Tuning a Nanobody Against the Flagellar Protein FliS

The target is FliS, a flagellar protein, here from a Planctomycetales bacterium; the chain shown may be only one domain of it. FliS is best known as the chaperone that looks after flagellin before export. Every structure and every effect on binding described here is computed, and none has been tested in the laboratory.

Target sequence: MVEAYSTQEANSWTRIEMLIELYDATIAALEDARDAQRENRESDLYSHLLRGNRLMFGIIAGINRDVSEIGGDIERLCLFVVSCIRERNLDPAIKVLQTLRDGFEGIREQAIELERQGEVPDLSTDTSLISVA

The binder is a nanobody, a single antibody domain that reaches its target mostly through three loops, CDR1, CDR2 and CDR3. Residues are numbered sequentially along each chain, not by an antibody scheme.

Starting nanobody: EVQLVESGGGLVQPGGSLRLSCTASGMTNDFYSMGWYRQAPGNQRELAATILGDIYPKYADSVKGRFTISRDKNTVYLQMNSLKPEDTAVYYCHLEQLLSIGSSSDYWGQGTQVTVSS

Modelled complex:
């Protein structure tokens, strides 16, 4: 296990961290939009909505629904968020994104806890293998 | 290991109501969907209703407007109203847990008979 952290598994964990960062950026954009909306700052609102919408496009493009029913459900929730952005109905959009983000964070946290329990300090990073494990 | 404890079901006349429940334990994280699939004799198992987290219910077209799924923590409920003979089936509690991007596991209950007949 040690030095042999699977390359495919390492890529999977790196991808989940990047995905969480993408969710965080999107939530921040929509929170900024909501603040601008509440303060009647129209130019800022438009800018933040565009940024949020573009980030949602990135999230949707990365969804792989072929391998699980949950992937399809996530896609549909993300499309709901896009509709919310179009309608400037930001509270439900932010709630959905936060829920999804927290779900992925739980997966990331579980992976860290399993590593701590099973071991040794791996390098703090990455057990790999060429072929997947 | 994930375990599912089902309750509810039974015999009811057309137009009646039943409520199913399913409580899950043993999940490794909170990122899972739960609900029911149903299987009538001679047919394939099909979706009836599922809910991801507590925010995304999904229904088969044949039950929309009549069935309502809801979740309280690790227990989901299926309220079945205006039942029809076509709803007669074994209803299986189902849980799908997301393990990583693109990887999940499925778990099934033992099934609960719902019979709608005069």
């Amino acid at each position: 296990m040690v030095e042999a952290y699977s390359t495919q598994e390492a890529n999977s964990w790196t991808r989940i961290e990047m995905l969480i960062e993408l969710y965080d950026a999107t939530i921040a954009a929509l929170e900024d939009a909501r603040d601008a909306q509440r303060e009647n700052r129209e130019s800022d609102l438009y800018s933040h909505l565009l940024r949020g919408n573009r980030l949602m496009f990135g999230i949707i493009a990365g969804i792989n629904r072929d391998v699980s029913e949950i992937g399809g459900d996530i896609e549909r929730l993300c499309l709901f968020v896009v509709s919310c952005i179009r309608e400037r109905n930001l509270d439900p959009a932010i709630k959905v994104l936060q829920t999804l983000r927290d779900g992925f964070e739980g997966i990331r946290e579980q992976a860290i806890e399993l590593e701590r329990q099973g071991e040794v300090p791996d390098l703090s990073t990455d057990t790999s293998l060429i072929s997947v494990a | 290991e994930v375990q599912l404890v089902e309750s509810g079901g039974g015999l009811v006349q057309p137009g009646g109501s039943l409520r199913l429940s399913c409580t899950a334990s043993g999940m490794t994280n909170d990122f899972y969907s739960m609900g029911w699939y149903r299987q009538a004799p001679g047919n394939q198992r099909e979706l009836a209703a599922t809910i991801l987290g507590d925010i995304y219910p999904k229904y088969a077209d044949s039950v929309k407007g009549r069935f309502t799924i809801s979740r309280d923590k690790n227990t989901v409920y299926l309220q079945m109203n205006s039942l029809k003979p076509e709803d007669t089936a074994v209803y299986y509690c189902h849980l799908e847990q997301l393990l990583s991007i693109g990887s999940s596991s499925d778990y099934w209950g033992q099934g609960t008979q719902v019979t709608v007949s005069s």

The site on FliS is mostly helical. One part is greasy, with L100, F104 and I107 close to I70 and I74. Another is charged, with the acids E69 and D73 near the base R76. In the starting model, the binder's F31 (CDR1) sits in the greasy part. L52, I55, Y56 and K58 (CDR2) cover the stretch from I70 to T99, and E96, L98 and I101 (CDR3) reach E69, I70 and the R15 to L19 helix. Each trial below changes the incumbent, the best design so far.

Trial 1: L52V trims a CDR2 side chain. Predicted binding is far weaker, and the incumbent stays. L52 rests against the target's I70, a greasy contact between greasy partners. Valine is also greasy but shorter, and the model finds no reliable placement for it. The likely reason is size: V52 probably fills the space beside I70 less well.

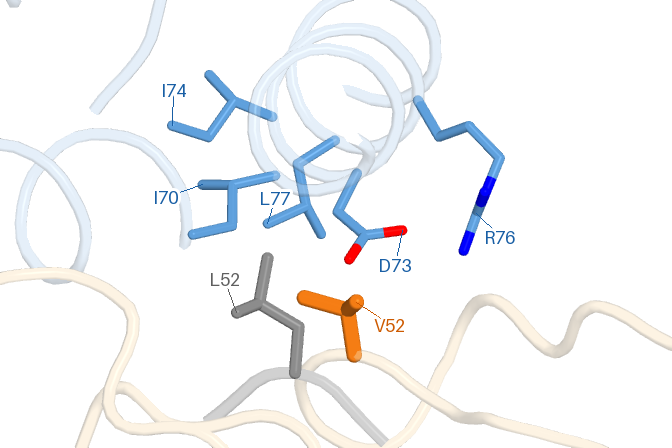
L52V, with the old side chain in gray, the new one in orange and the target's residues, including I70, D73 and L77, in blue. Dashes in these pictures mark polar contacts in a single prediction; the description keeps to bonds found in a majority of the models.

Trial 2: I55K puts a positive charge near the tip of CDR2. The substitution is computed to be highly unfavorable, so I55 is kept. I55 packs against the target's L77 and T99, while K55 has no dependable modelled position. A charged side chain is probably a poor replacement for a greasy one against L77.

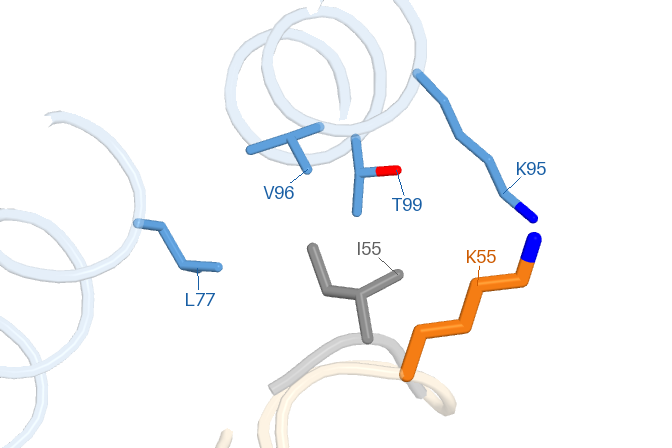
I55K, with the variant laid onto the earlier design's pose, near the target's L77, K95, V96 and T99.

Trial 3: Y56F removes only a hydroxyl group from a CDR2 aromatic. It is predicted to be severely damaging, and the incumbent is unchanged. Y56 packs on the target's D73, R76 and L77. Phenylalanine keeps the ring, yet its pose is not trustworthy. The listed contacts are all packing and don't explain so large a loss; the missing polar group may matter in this partly charged spot.

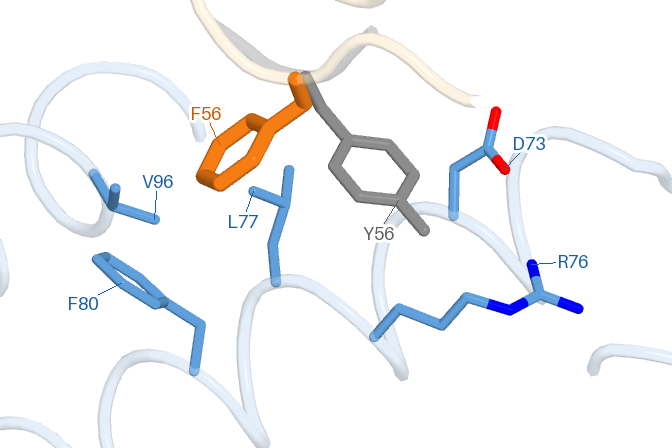
Y56F, with the variant laid onto the earlier design's pose, near the target's D73, R76 and L77.

Trial 4: Y56L, at the same position, replaces the whole aromatic side chain with a smaller greasy one. The modelled interaction again gets much weaker, and Y56 remains. The contacts with D73, R76 and L77 have no confidently modelled counterpart from L56. Leucine lacks both the ring and the hydroxyl, so it probably suits these mixed neighbors poorly.

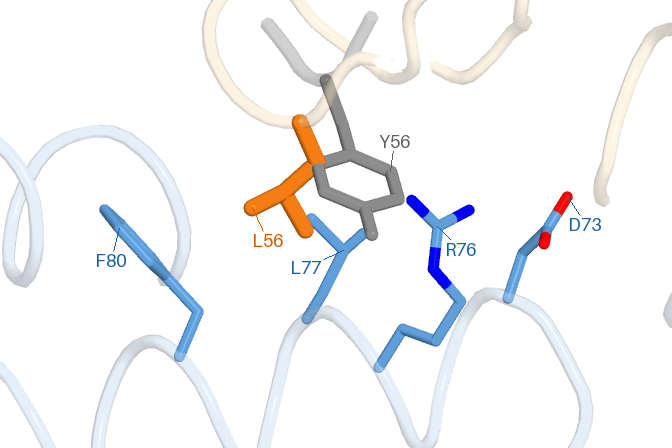
Y56L in CDR2, beside the target's D73, R76, L77 and F80.

Trial 5: F31E swaps a CDR1 aromatic for an acid. Predicted binding drops sharply, and the substitution is not carried forward. F31 packs against five target residues, I74, L100, G103, F104 and I107. Glutamate is charged, and the model cannot place it with confidence. Its charge is probably unwelcome in such greasy surroundings.

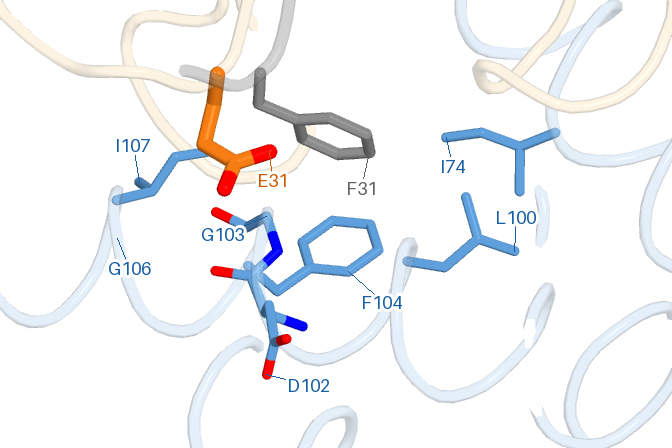
F31E, with the variant laid onto the earlier design's pose, around the target's I74, L100, F104 and I107.

Trial 6: E96L turns a CDR3 acid into a greasy residue of moderate size. Predicted binding is plainly weaker, so E96 stays. The E96 side chain hydrogen-bonds to the backbone of the target's E69 and I70 and packs on both. Leucine cannot make those hydrogen bonds, which is a probable reason for the loss, although its own position is uncertain.

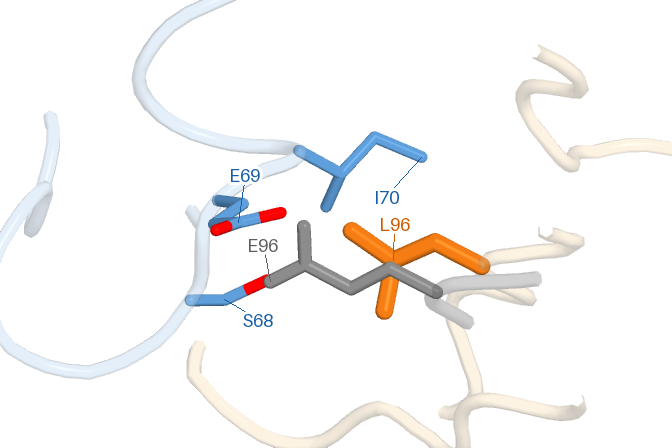
E96L in CDR3, beside the target's S68, E69 and I70.

Trial 7: N29D exchanges a neutral CDR1 side chain for an acid of nearly the same size. It is computed to be strongly unfavorable, and the incumbent holds. N29 makes only slight contact with the target's G106 and I107, and D29 has no well-defined pose. Because size hardly changes, the new negative charge beside nonpolar neighbors is the likelier problem.

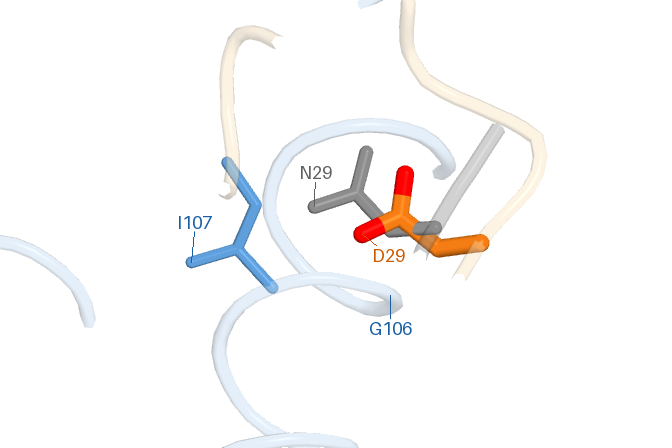
N29D, with the variant laid onto the earlier design's pose, near the target's G106 and I107.

Trial 8: Q97W places a large aromatic in CDR3. The change is predicted to be tolerated, with binding about level, so the incumbent keeps Q97. Q97 lightly grazes the target's I70, whereas W97 grazes Q110 instead. Nearby, the binder's L99 gains a backbone hydrogen bond to Q110, and S100 now packs on A111. These extra contacts bring no clear predicted benefit, perhaps because the tryptophan itself meets so little of the target.

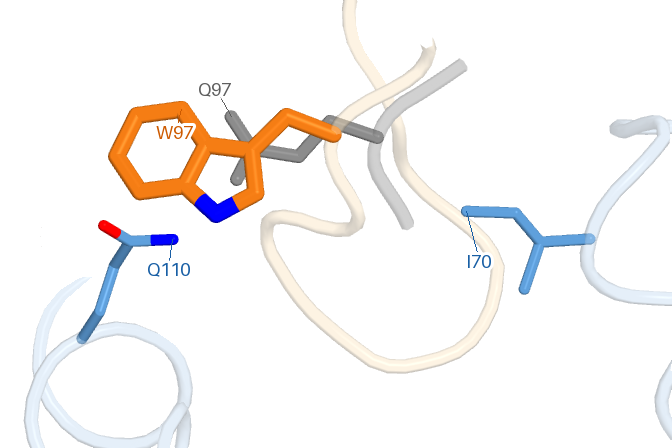
Q97W in CDR3, between the target's I70 and Q110.

Trial 9: L52R returns to the CDR2 position next to I70, this time with a long, positively charged side chain. Predicted binding is far weaker, and L52 remains. The greasy contact with I70 is replaced by an arginine the model cannot position reliably. Acids lie nearby on the target, but they evidently don't rescue the prediction; a charge is probably a poor partner for I70.

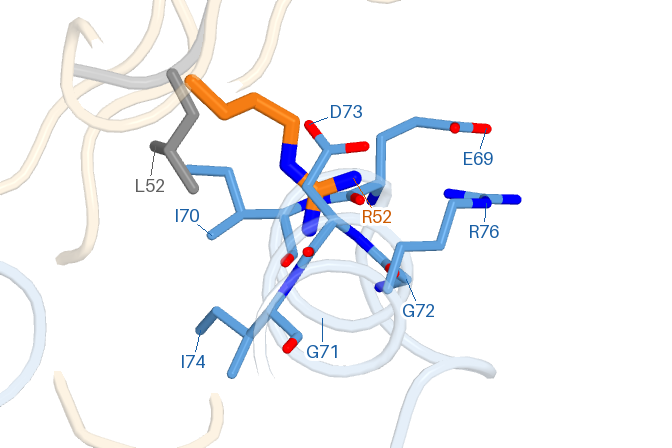
L52R, with the variant laid onto the earlier design's pose, near the target's E69, I70, D73 and R76.

Trial 10: I55D tests a negative charge where lysine was tried before. This too is predicted to be heavily damaging, and the incumbent stands. I55's packing on the target's L77 and T99 gives way to an aspartate with no dependable placement. Since charges of either sign fare badly here, the loss of greasy surface is the simplest explanation.

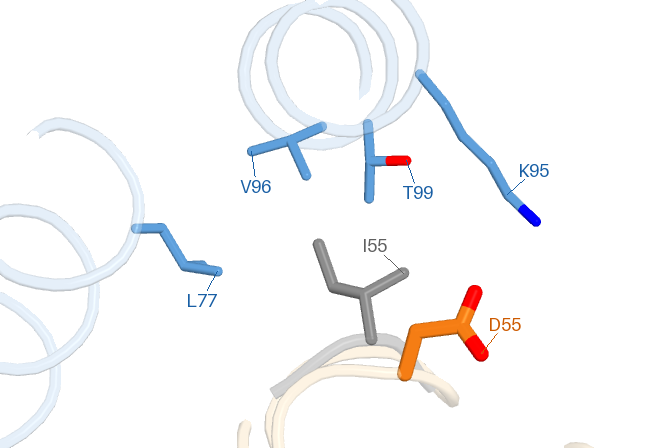
I55D, with the variant laid onto the earlier design's pose, near the target's L77, K95, V96 and T99.

Trial 11: E96S replaces the CDR3 acid with a small, neutral, polar residue. The modelled interaction gets stronger, and E96S is carried forward into the new incumbent. S96 still packs on the target's E69 and I70 and keeps a side-chain hydrogen bond to the backbone of I70, though not E69. Elsewhere, the binder's N29 packs on I107, while S33 and Y37 form hydrogen bonds to D73 and E69. In exchange, Y56 loses packing on D73 and R76, and K58 loses its salt bridge with E69. Removing a negative charge from beside the acidic E69 probably helps.

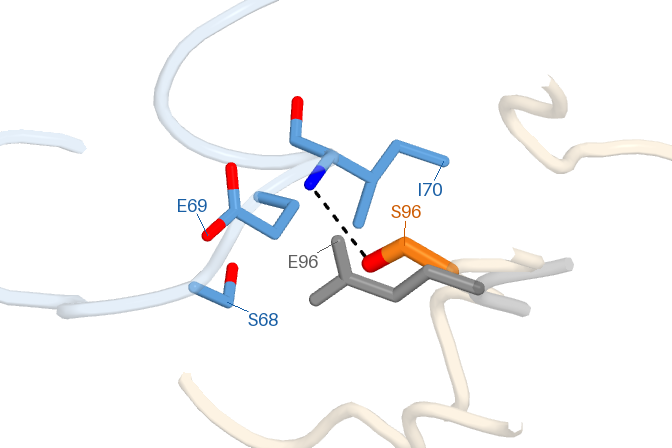
E96S in CDR3, beside the target's S68, E69 and I70.

Trial 12: S33K, made on the E96S design, adds a long basic side chain in CDR1. Predicted binding is weaker, and S33 is retained. S33 hydrogen-bonds to the target's D73; K33 instead forms salt bridges with both E69 and D73 and packs on I70. Yet the binder's T28 and N29 lose hydrogen bonds to Q110, and N29 moves its packing from I107 to G106. The new charge pairing apparently doesn't make up for these losses.

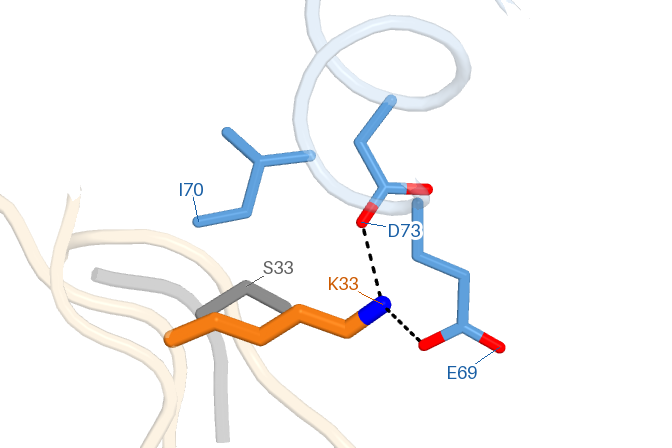
S33K in CDR1, facing the target's E69, I70 and D73.

Trial 13: Y32G strips a CDR1 aromatic down to no side chain at all. The substitution is computed to be very unfavorable, so Y32 stays. Either residue only brushes the target's I70. The binder's N29 and Y37 lose hydrogen bonds to Q110 and E69, but K58 regains a salt bridge with E69 and Y56 gains packing on D73. Such a mixed exchange doesn't explain the size of the drop.

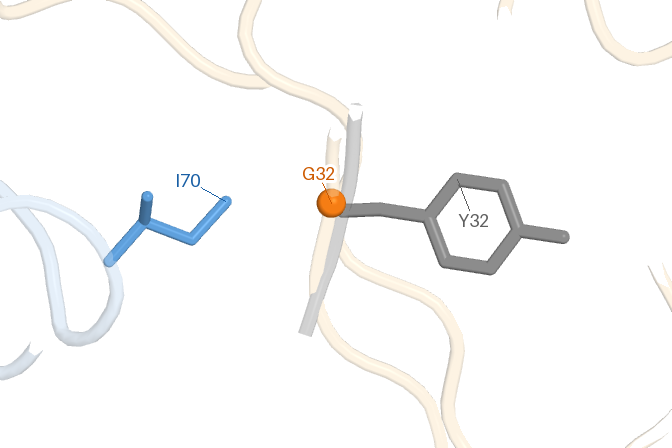
Y32G in CDR1, near the target's I70.

Trial 14: S96D restores a negative charge at position 96, on a shorter side chain than the original glutamate. Predicted binding is much weaker, and S96 is kept. The serine's packing on E69 and I70 and its hydrogen bond to the I70 backbone are replaced by an aspartate without a credible pose. Repulsion between this acid and the target's E69 is a reasonable suspect.

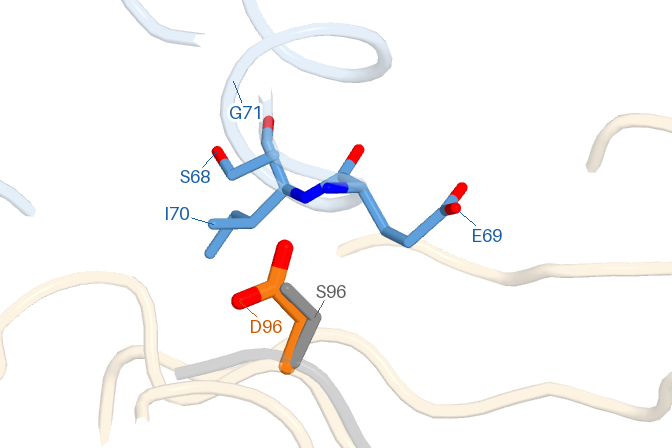
S96D, with the variant laid onto the earlier design's pose, near the target's S68, E69, I70 and G71.

Trial 15: D106S removes an acid at the far end of CDR3. It is predicted to be advantageous, and it joins E96S in the new incumbent. Both D106 and S106 make only slight contact with the target's E69. Around them, the binder's T50 gains a hydrogen bond to D73 and I55 packs on V96, while Y37 loses its hydrogen bond to E69. Less repulsion between like charges near E69 is the likely benefit.

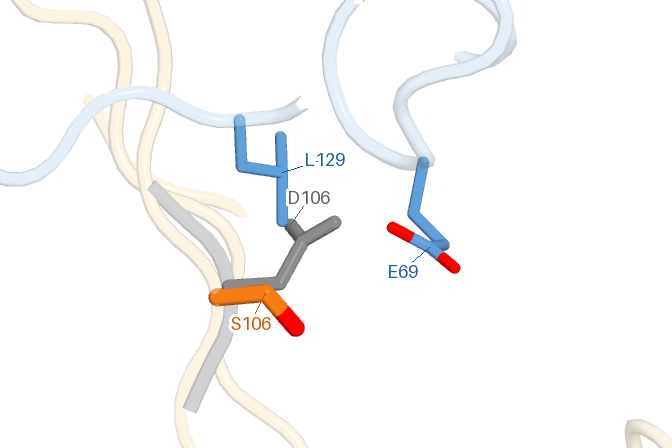
D106S in CDR3, near the target's E69 and L129.

The overall best design is therefore the starting nanobody with E96S/D106S. Its predicted binding is far stronger than the start's, though its modelled interface is only moderately certain.

Final nanobody: EVQLVESGGGLVQPGGSLRLSCTASGMTNDFYSMGWYRQAPGNQRELAATILGDIYPKYADSVKGRFTISRDKNTVYLQMNSLKPEDTAVYYCHLSQLLSIGSSSSYWGQGTQVTVSS

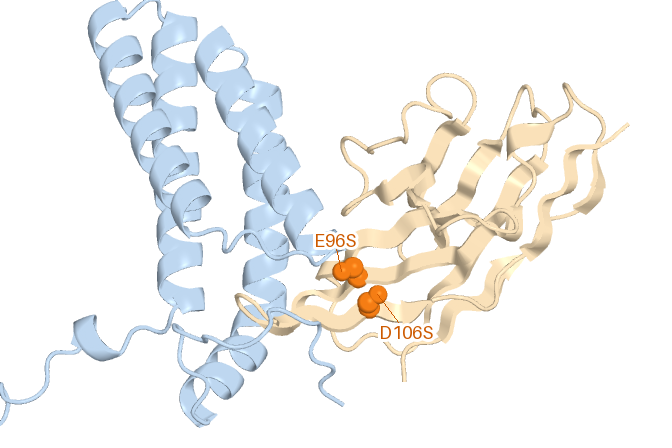
The whole final complex, with the target in pale blue, the nanobody in pale orange and the side chains that differ from the start as orange spheres.

What does this target want from a binder? The predictions favor a greasy aromatic at position 31, set among I74, L100, F104 and I107, and an acid there is best avoided. Leucine is preferred at 52, since both a shorter greasy residue and a charged one do badly. Position 55 calls for a greasy side chain near V96 and T99, not a charge of either sign. Tyrosine is the best choice tried at 56, where neither the ring alone nor a greasy stand-in is enough.

Near E69, the predictions favor fewer negative charges on the binder. At 96, small, neutral and polar serine does better than glutamate, aspartate or leucine, and at 106 serine does better than aspartate. Adding positive charge is not a sure remedy, because lysine at 33 gains salt bridges and still loses ground. In CDR1, N29 and Y32 are best left alone, though the reason at 32 is unclear. Position 97 looks more forgiving, on the evidence of a single substitution.